# A nanobody against an Enterobacterales phage protein

A phenylalanine in a helix near the N terminus of the target, a phage protein from Enterobacterales, lies where the nanobody's CDR2 and CDR3 loops meet. Hydrophobic residues surround it, with an aspartate nearby.

Target: MTPIQFIEKNVISELVKQGFDNTVARISADRAVDHYRRSASASAKGKMFDDCLCIAKAWAKKYQKNKVLM

Starting nanobody: QVQLVESGGGSVQAGGSLRLSCAASGSTSSISLMGWFRQAPGKEREGVAALWTGSRFTYYANSVKGRFTVSLDNAKNTVYLQMNSLKPEDTALYYCAATENGGFGPLEVSEYDYWGQGTQVTVSA

Structure prediction before any mutation:
Amino acid sequence: MTPIQFIEKNVISELVKQGFDNTVARISADRAVDHYRRSASASAKGKMFDDCLCIAKAWAKKYQKNKVLM
Amino acid sequence: QVQLVESGGGSVQAGGSLRLSCAASGSTSSISLMGWFRQAPGKEREGVAALWTGSRFTYYANSVKGRFTVSLDNAKNTVYLQMNSLKPEDTALYYCAATENGGFGPLEVSEYDYWGQGTQVTVSA
């Protein structure tokens, strides 16, 4: 499983488990993948999944509250 | 450097429960991912459960989902594995592992830098 596939699968699943709509979870996971791509060469590998999940959750809260932003 | 010491192993009848502990000491502030692995006689070491220390996100092997729970007590630098509904197939030597460079293979042996000595779990029919 590639890093991007891992992020997508586990972030979507976790956000849906936390009560976000499936569509919200998917687009929020895209924001986490965007972060990964921007930072993939950075030396902070150990915290990358944590950061990605944190970023996705922040976007999911925004999208769930205001679906127009999607 | 990080040292890991497991405890809590033992013998139990099928359907029983055990809780394993893994105390971490040394330079633990850089640890990003901690995991539990097991090795049964004649088999390869396999990942069981893992936890990212920042988010507390947990990841499990399919064979243990719903039965095992990994958790972390940051104040004690101790990770736990609660094992419920134990089966004879869970009989193995259980290892705690940790890494400063947690990637996207939380159940992969090659992702982990530090290893404990193991604690035996035996589940009788």

All structures and binding effects here are computed, not measured, and may be mistaken. Numbering is sequential along each chain rather than by an antibody scheme. Mutations are always in the nanobody and are made on the baseline, the best design so far.

## Phe57→Val

Phe57 in CDR2 rests against the target's Asn10, Glu14, Phe49 and Leu53. What valine produces is far weaker predicted binding, with no reliable placement on the target. It is probably too short to span these helical residues.

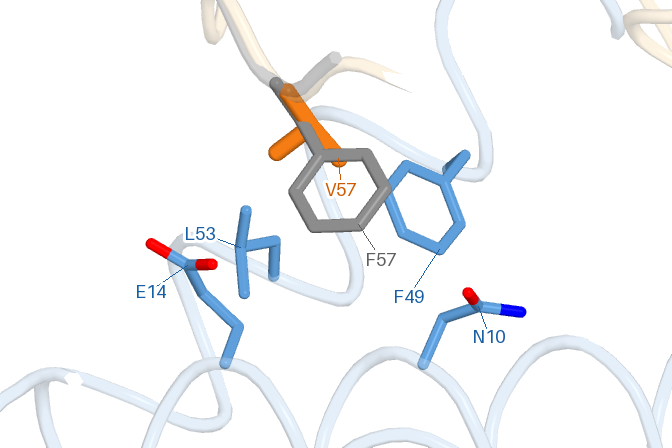
Phe57→Val overlaid on the earlier pose, with the old side chain gray, the new one orange and target Asn10, Glu14, Phe49 and Leu53 blue. Dashes in these pictures mark polar contacts in a single prediction; a bond that most other predictions lack is treated as absent in the text.

## Ser55→Glu

Ser55 in CDR2 hydrogen-bonds to target Asp50 through both backbone and side chain. The prediction for glutamate: a much worse binder. No dependable complex emerges, plausibly because a hydroxyl donor gives way to a carboxylate that repels Asp50.

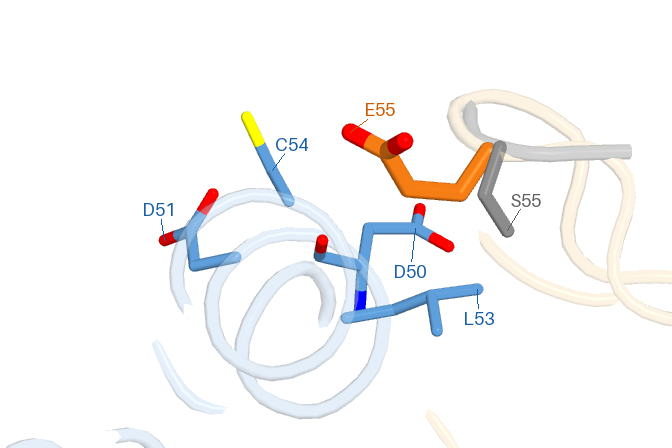
Ser55→Glu overlaid on the earlier pose, with target Asp50, Asp51, Leu53 and Cys54.

## Ser32→Tyr/Gly54→Lys/Pro106→Ala

Ser32 in CDR1 hydrogen-bonds to the target's Gly46 backbone, the Gly54 backbone bonds to target Asp50, and Pro106 in CDR3 contacts target Phe6. Together, the mutations push predicted binding sharply downward. The pose becomes uncertain, and no single mutation can be blamed.

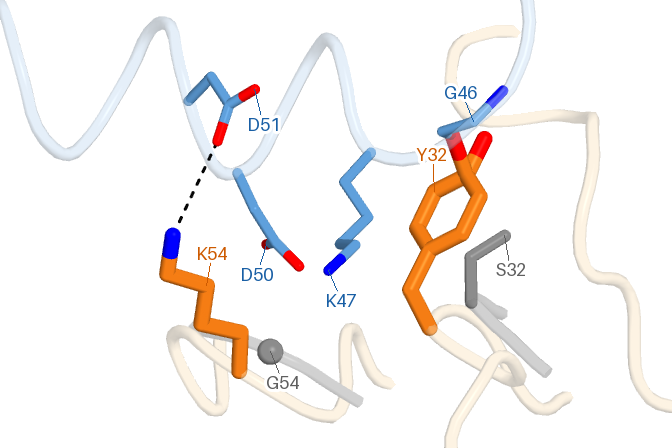
Ser32→Tyr/Gly54→Lys with target Gly46, Lys47, Asp50 and Asp51.

## Ser32→His

Here Ser32, the partner of target Gly46, changes alone. The result is tighter predicted binding. Histidine gives up the hydrogen bond but lies against both Gly46 and Lys47 of the target, so its broader surface may more than compensate. This design becomes the baseline.

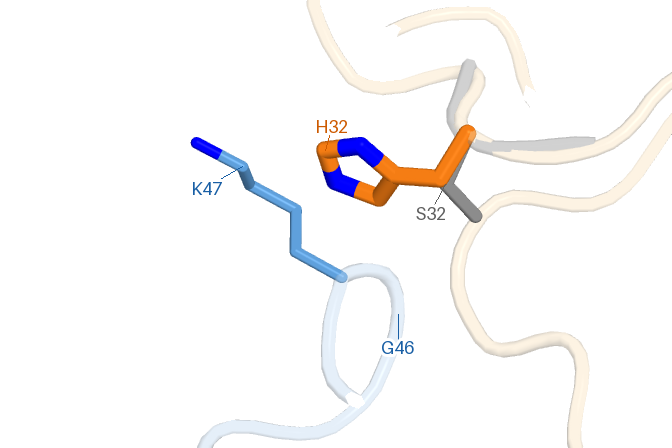
Ser32→His with target Gly46 and Lys47.

## Gly54→Asp

Gly54 offers its backbone to target Asp50. With aspartate, the nanobody is a far worse predicted binder and finds no convincing pose. A side chain may crowd or distort this turn, and a negative one probably also repels Asp50.

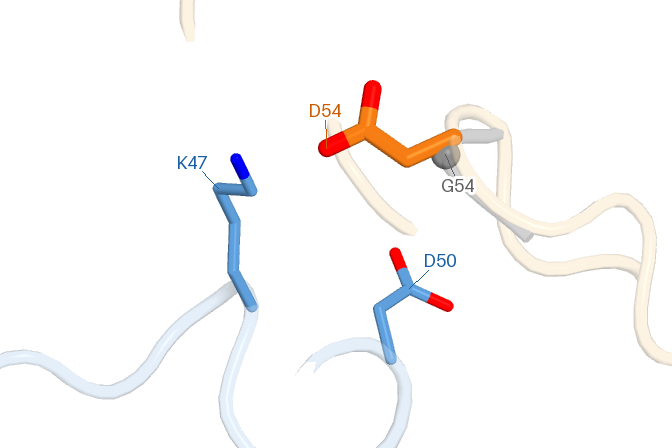
Gly54→Asp overlaid on the earlier pose, with target Lys47 and Asp50.

## Phe104→Val

Phe104 in CDR3 nestles among the target's Pro3, Phe6, Ile7, Tyr36, Met48 and Phe49. Valine drives computed binding steeply down. The placement is unreliable, as might follow from leaving a hydrophobic pocket largely empty.

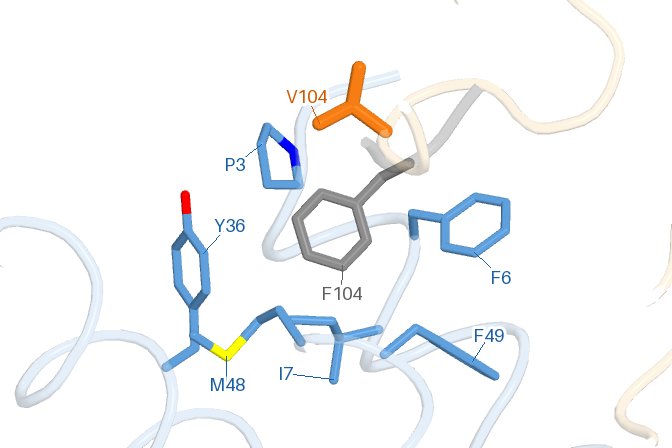
Phe104→Val overlaid on the earlier pose, with target Pro3, Phe6, Ile7, Tyr36, Met48 and Phe49.

## Phe104→Met

The same pocket-filling Phe104 becomes methionine, which is longer and more flexible than valine. This yields far weaker predicted binding, again without a settled pose. Hydrophobicity alone seems insufficient, and the target's aromatic lining may require a flat, rigid ring.

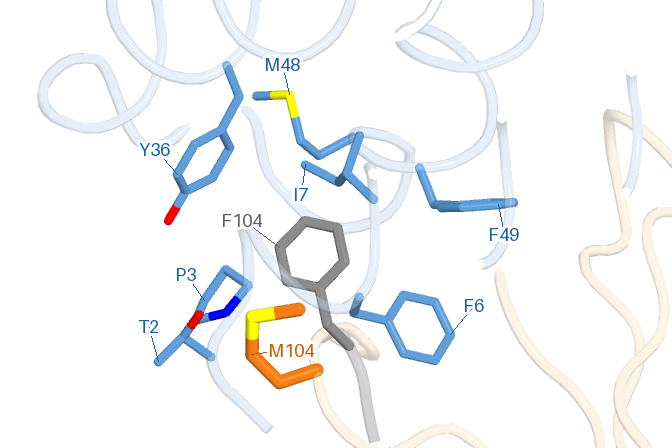
Phe104→Met overlaid on the earlier pose, with target Thr2, Pro3, Phe6, Ile7, Tyr36, Met48 and Phe49.

## Gly54→Leu/Tyr59→His/Gly102→Asp

Gly54 bonds to target Asp50, Tyr59 in CDR2 covers target Phe6 and Asn10, and Gly102 in CDR3 grazes target Lys45 and Gly46. The computed outcome: a much poorer binder, with no trustworthy pose. Replacing two glycines could strain the loops, although the effects cannot be separated.

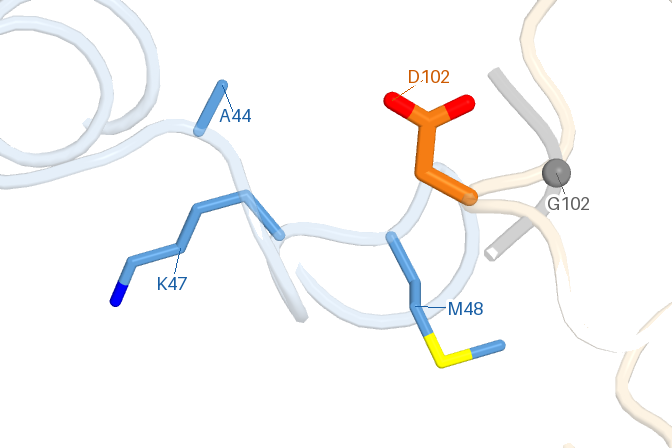
Gly102→Asp with target Ala44, Lys47 and Met48.

## Tyr59→Met/Phe104→Met/Pro106→Val

All three original residues touch target Phe6. Replacing them sends predicted binding far lower and leaves the complex poorly defined. Phe104→Met does this alone, so little is learned about the other two.

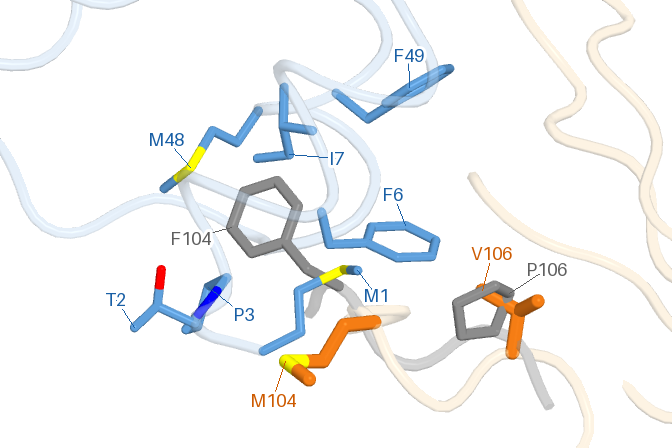
Phe104→Met/Pro106→Val with target Met1, Thr2, Pro3, Phe6, Ile7, Met48 and Phe49.

## Trp52→Val/Tyr59→Gln/Asn101→His

Trp52 in CDR2 lies against target Phe6, Phe49 and Asp50, Tyr59 meets target Phe6 and Asn10, and Asn101 in CDR3 brushes target Gly46. What the combination produces is much weaker modelled binding. No firm pose remains, perhaps because two rings beside Phe6 disappear at once.

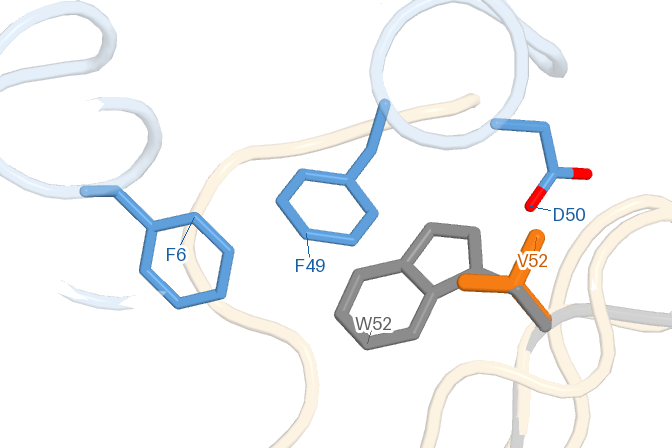
Trp52→Val overlaid on the earlier pose, with target Phe6, Phe49 and Asp50.

## Tyr59→Thr

Tyr59, which covers target Phe6 and Asn10, now changes alone. Threonine makes a worse predicted binder. It keeps no lasting contact with the target, suggesting that it lacks the ring's reach.

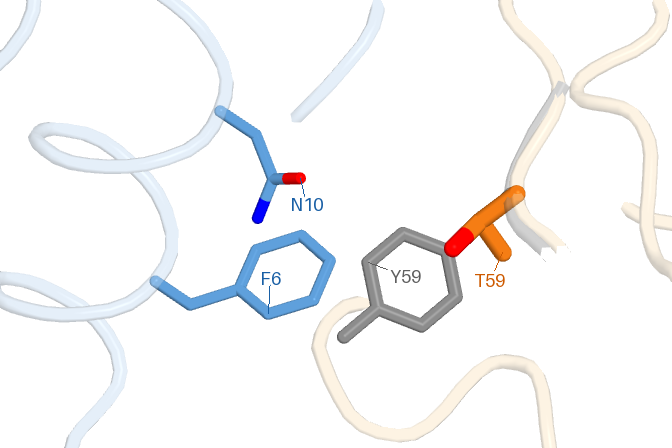
Tyr59→Thr with target Phe6 and Asn10.

## Trp52→Phe/Gly105→Met/Leu107→Phe

Trp52 contacts target Phe6, Phe49 and Asp50, while Gly105 and Leu107 in CDR3 have no consistent partner. These mutations move predicted binding upward. Phe52 keeps the target's Phe6 and Phe49 but not Asp50, Met105 reaches target Pro3 and Phe6, and Phe107 remains unengaged. Added hydrophobic contact may help, though no mutation is isolated. All three enter the baseline.

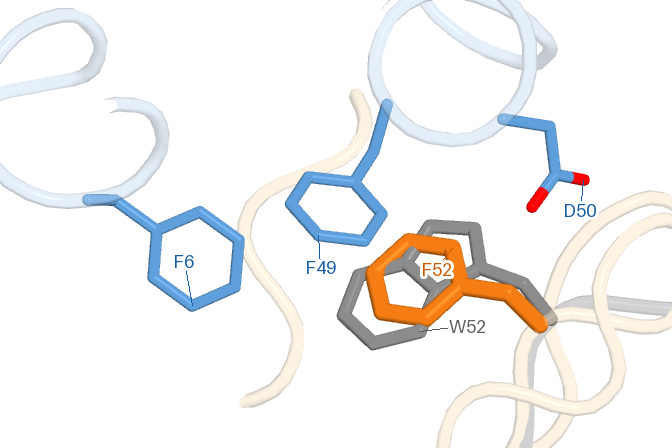
Trp52→Phe with target Phe6, Phe49 and Asp50.

## Gly103→Ile/Phe104→Gly/Pro106→Lys

In CDR3, Gly103 skims target Lys45, Phe104 fills the pocket, and Pro106 meets target Phe6. The changes give far weaker predicted binding and no credible placement. Losing the Phe104 ring is probably sufficient, given the single mutations there.

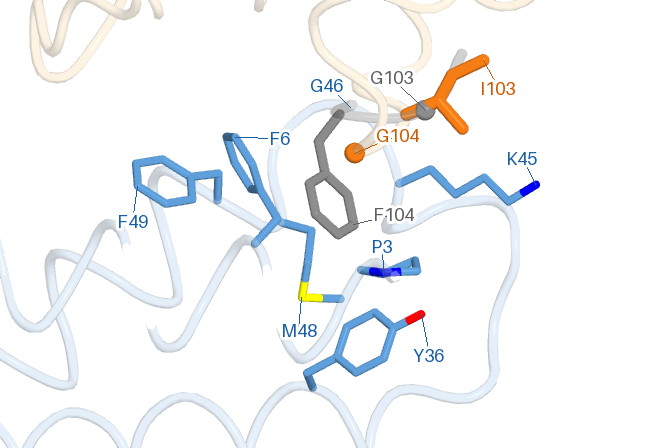
Phe104→Gly/Gly103→Ile overlaid on the earlier pose, with target Pro3, Phe6, Tyr36, Lys45, Gly46, Met48 and Phe49.

## His32→Asn

His32 leans on target Gly46 and Lys47. The prediction for asparagine: a worse binder. It restores a hydrogen bond to the Gly46 backbone but loses Lys47. The nanobody's Gly102 also loses a backbone hydrogen bond with Gly46, and its Met105 trades target Phe6 for Thr2. As with serine, a hydrogen bond here seems worth less than histidine's wider contact.

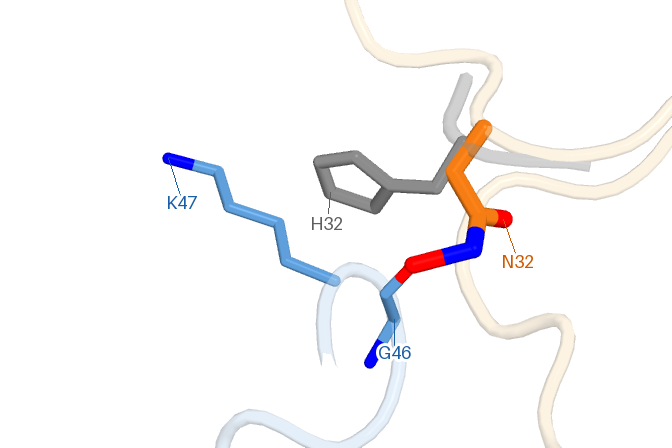
His32→Asn with target Gly46 and Lys47.

## Thr53→Pro/Gly54→Thr/Gly103→Leu

Thr53 in CDR2 grazes target Asp50, Gly54 bonds to it, and Gly103 skims target Lys45. The set lowers predicted binding greatly. Pro53 makes no persistent contact, Thr54 touches Asp50 without the backbone hydrogen bond, and Leu103 only brushes target Lys45 and Gly46. Met105 shifts from target Pro3 to Met1. The lost bond is a plausible, unisolated cause.

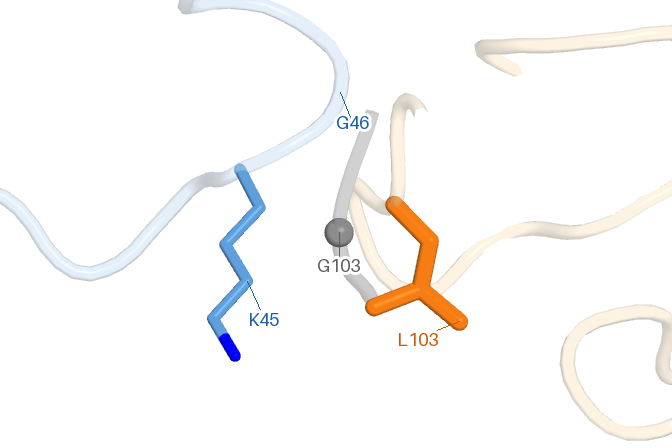
Gly103→Leu with target Lys45 and Gly46.

## Phe52→Val/Ser55→Thr/Gly103→Met

Phe52 meets target Phe6 and Phe49, Ser55 bonds to target Asp50, and Gly103 lies lightly against target Lys45. What results is far weaker computed binding, with the pose unresolved. Both the aromatic packing and the Asp50 bonds may be disturbed.

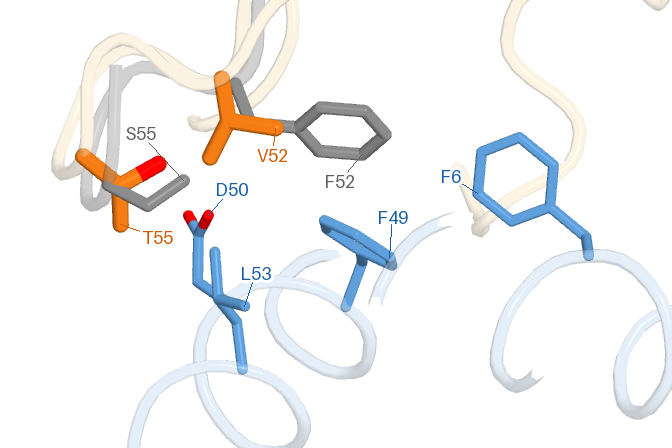
Ser55→Thr/Phe52→Val overlaid on the earlier pose, with target Phe6, Phe49, Asp50 and Leu53.

## Thr53→Arg

Thr53 makes only glancing contact with target Asp50. Arginine gives a better predicted binder. It too merely grazes Asp50, while the nanobody's Phe104 gains target Gly46 and loses Phe49. These contacts do not explain the gain, although longer-range attraction to the aspartate is possible. The mutation is kept.

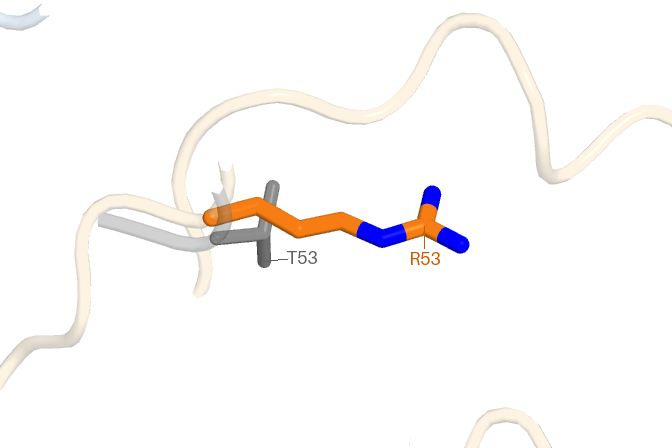
Thr53→Arg, with no target residue close enough to be drawn.

## The resulting nanobody

The best design carries Ser32→His/Trp52→Phe/Thr53→Arg/Gly105→Met/Leu107→Phe. It is predicted to bind far better than the starting nanobody, and its modelled interface is well defined.

Sequence: QVQLVESGGGSVQAGGSLRLSCAASGSTSSIHLMGWFRQAPGKEREGVAALFRGSRFTYYANSVKGRFTVSLDNAKNTVYLQMNSLKPEDTALYYCAATENGGFMPFEVSEYDYWGQGTQVTVSA

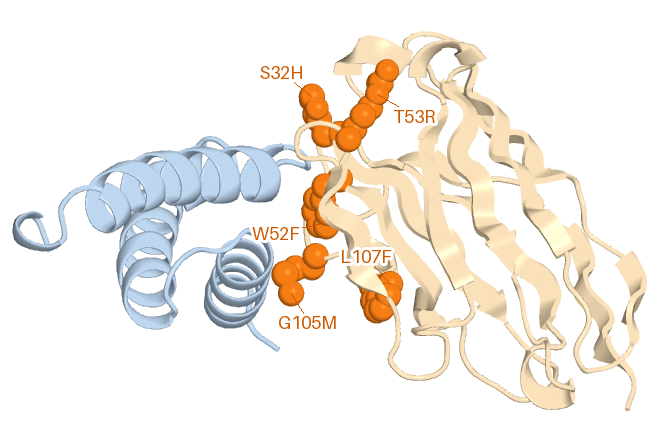
The whole final complex, with the target pale blue, the nanobody pale orange and side chains that differ from the start as orange spheres.

## What this target wants

The predictions favor aromatic side chains around the target's Phe6. The nanobody's Phe104 fills the pocket, Phe57 spans the neighboring helices, and Tyr59 covers target Phe6 and Asn10. Position 52 accommodates tryptophan or phenylalanine. Met105 and Pro106 add nonpolar contact, though neither is tested alone.

At target Asp50, the predictions favor Gly54 and Ser55 as hydrogen-bond donors, with arginine over threonine at nanobody position 53. Beside target Gly46 and Lys47, they prefer histidine at position 32 to serine or asparagine.

They disfavor non-aromatic replacements at nanobody positions 57, 59 and 104, and acidic residues facing Asp50. Every design that replaces Gly54, Gly102 or Gly103 also fares much worse in the predictions, but only Gly54 is changed in isolation.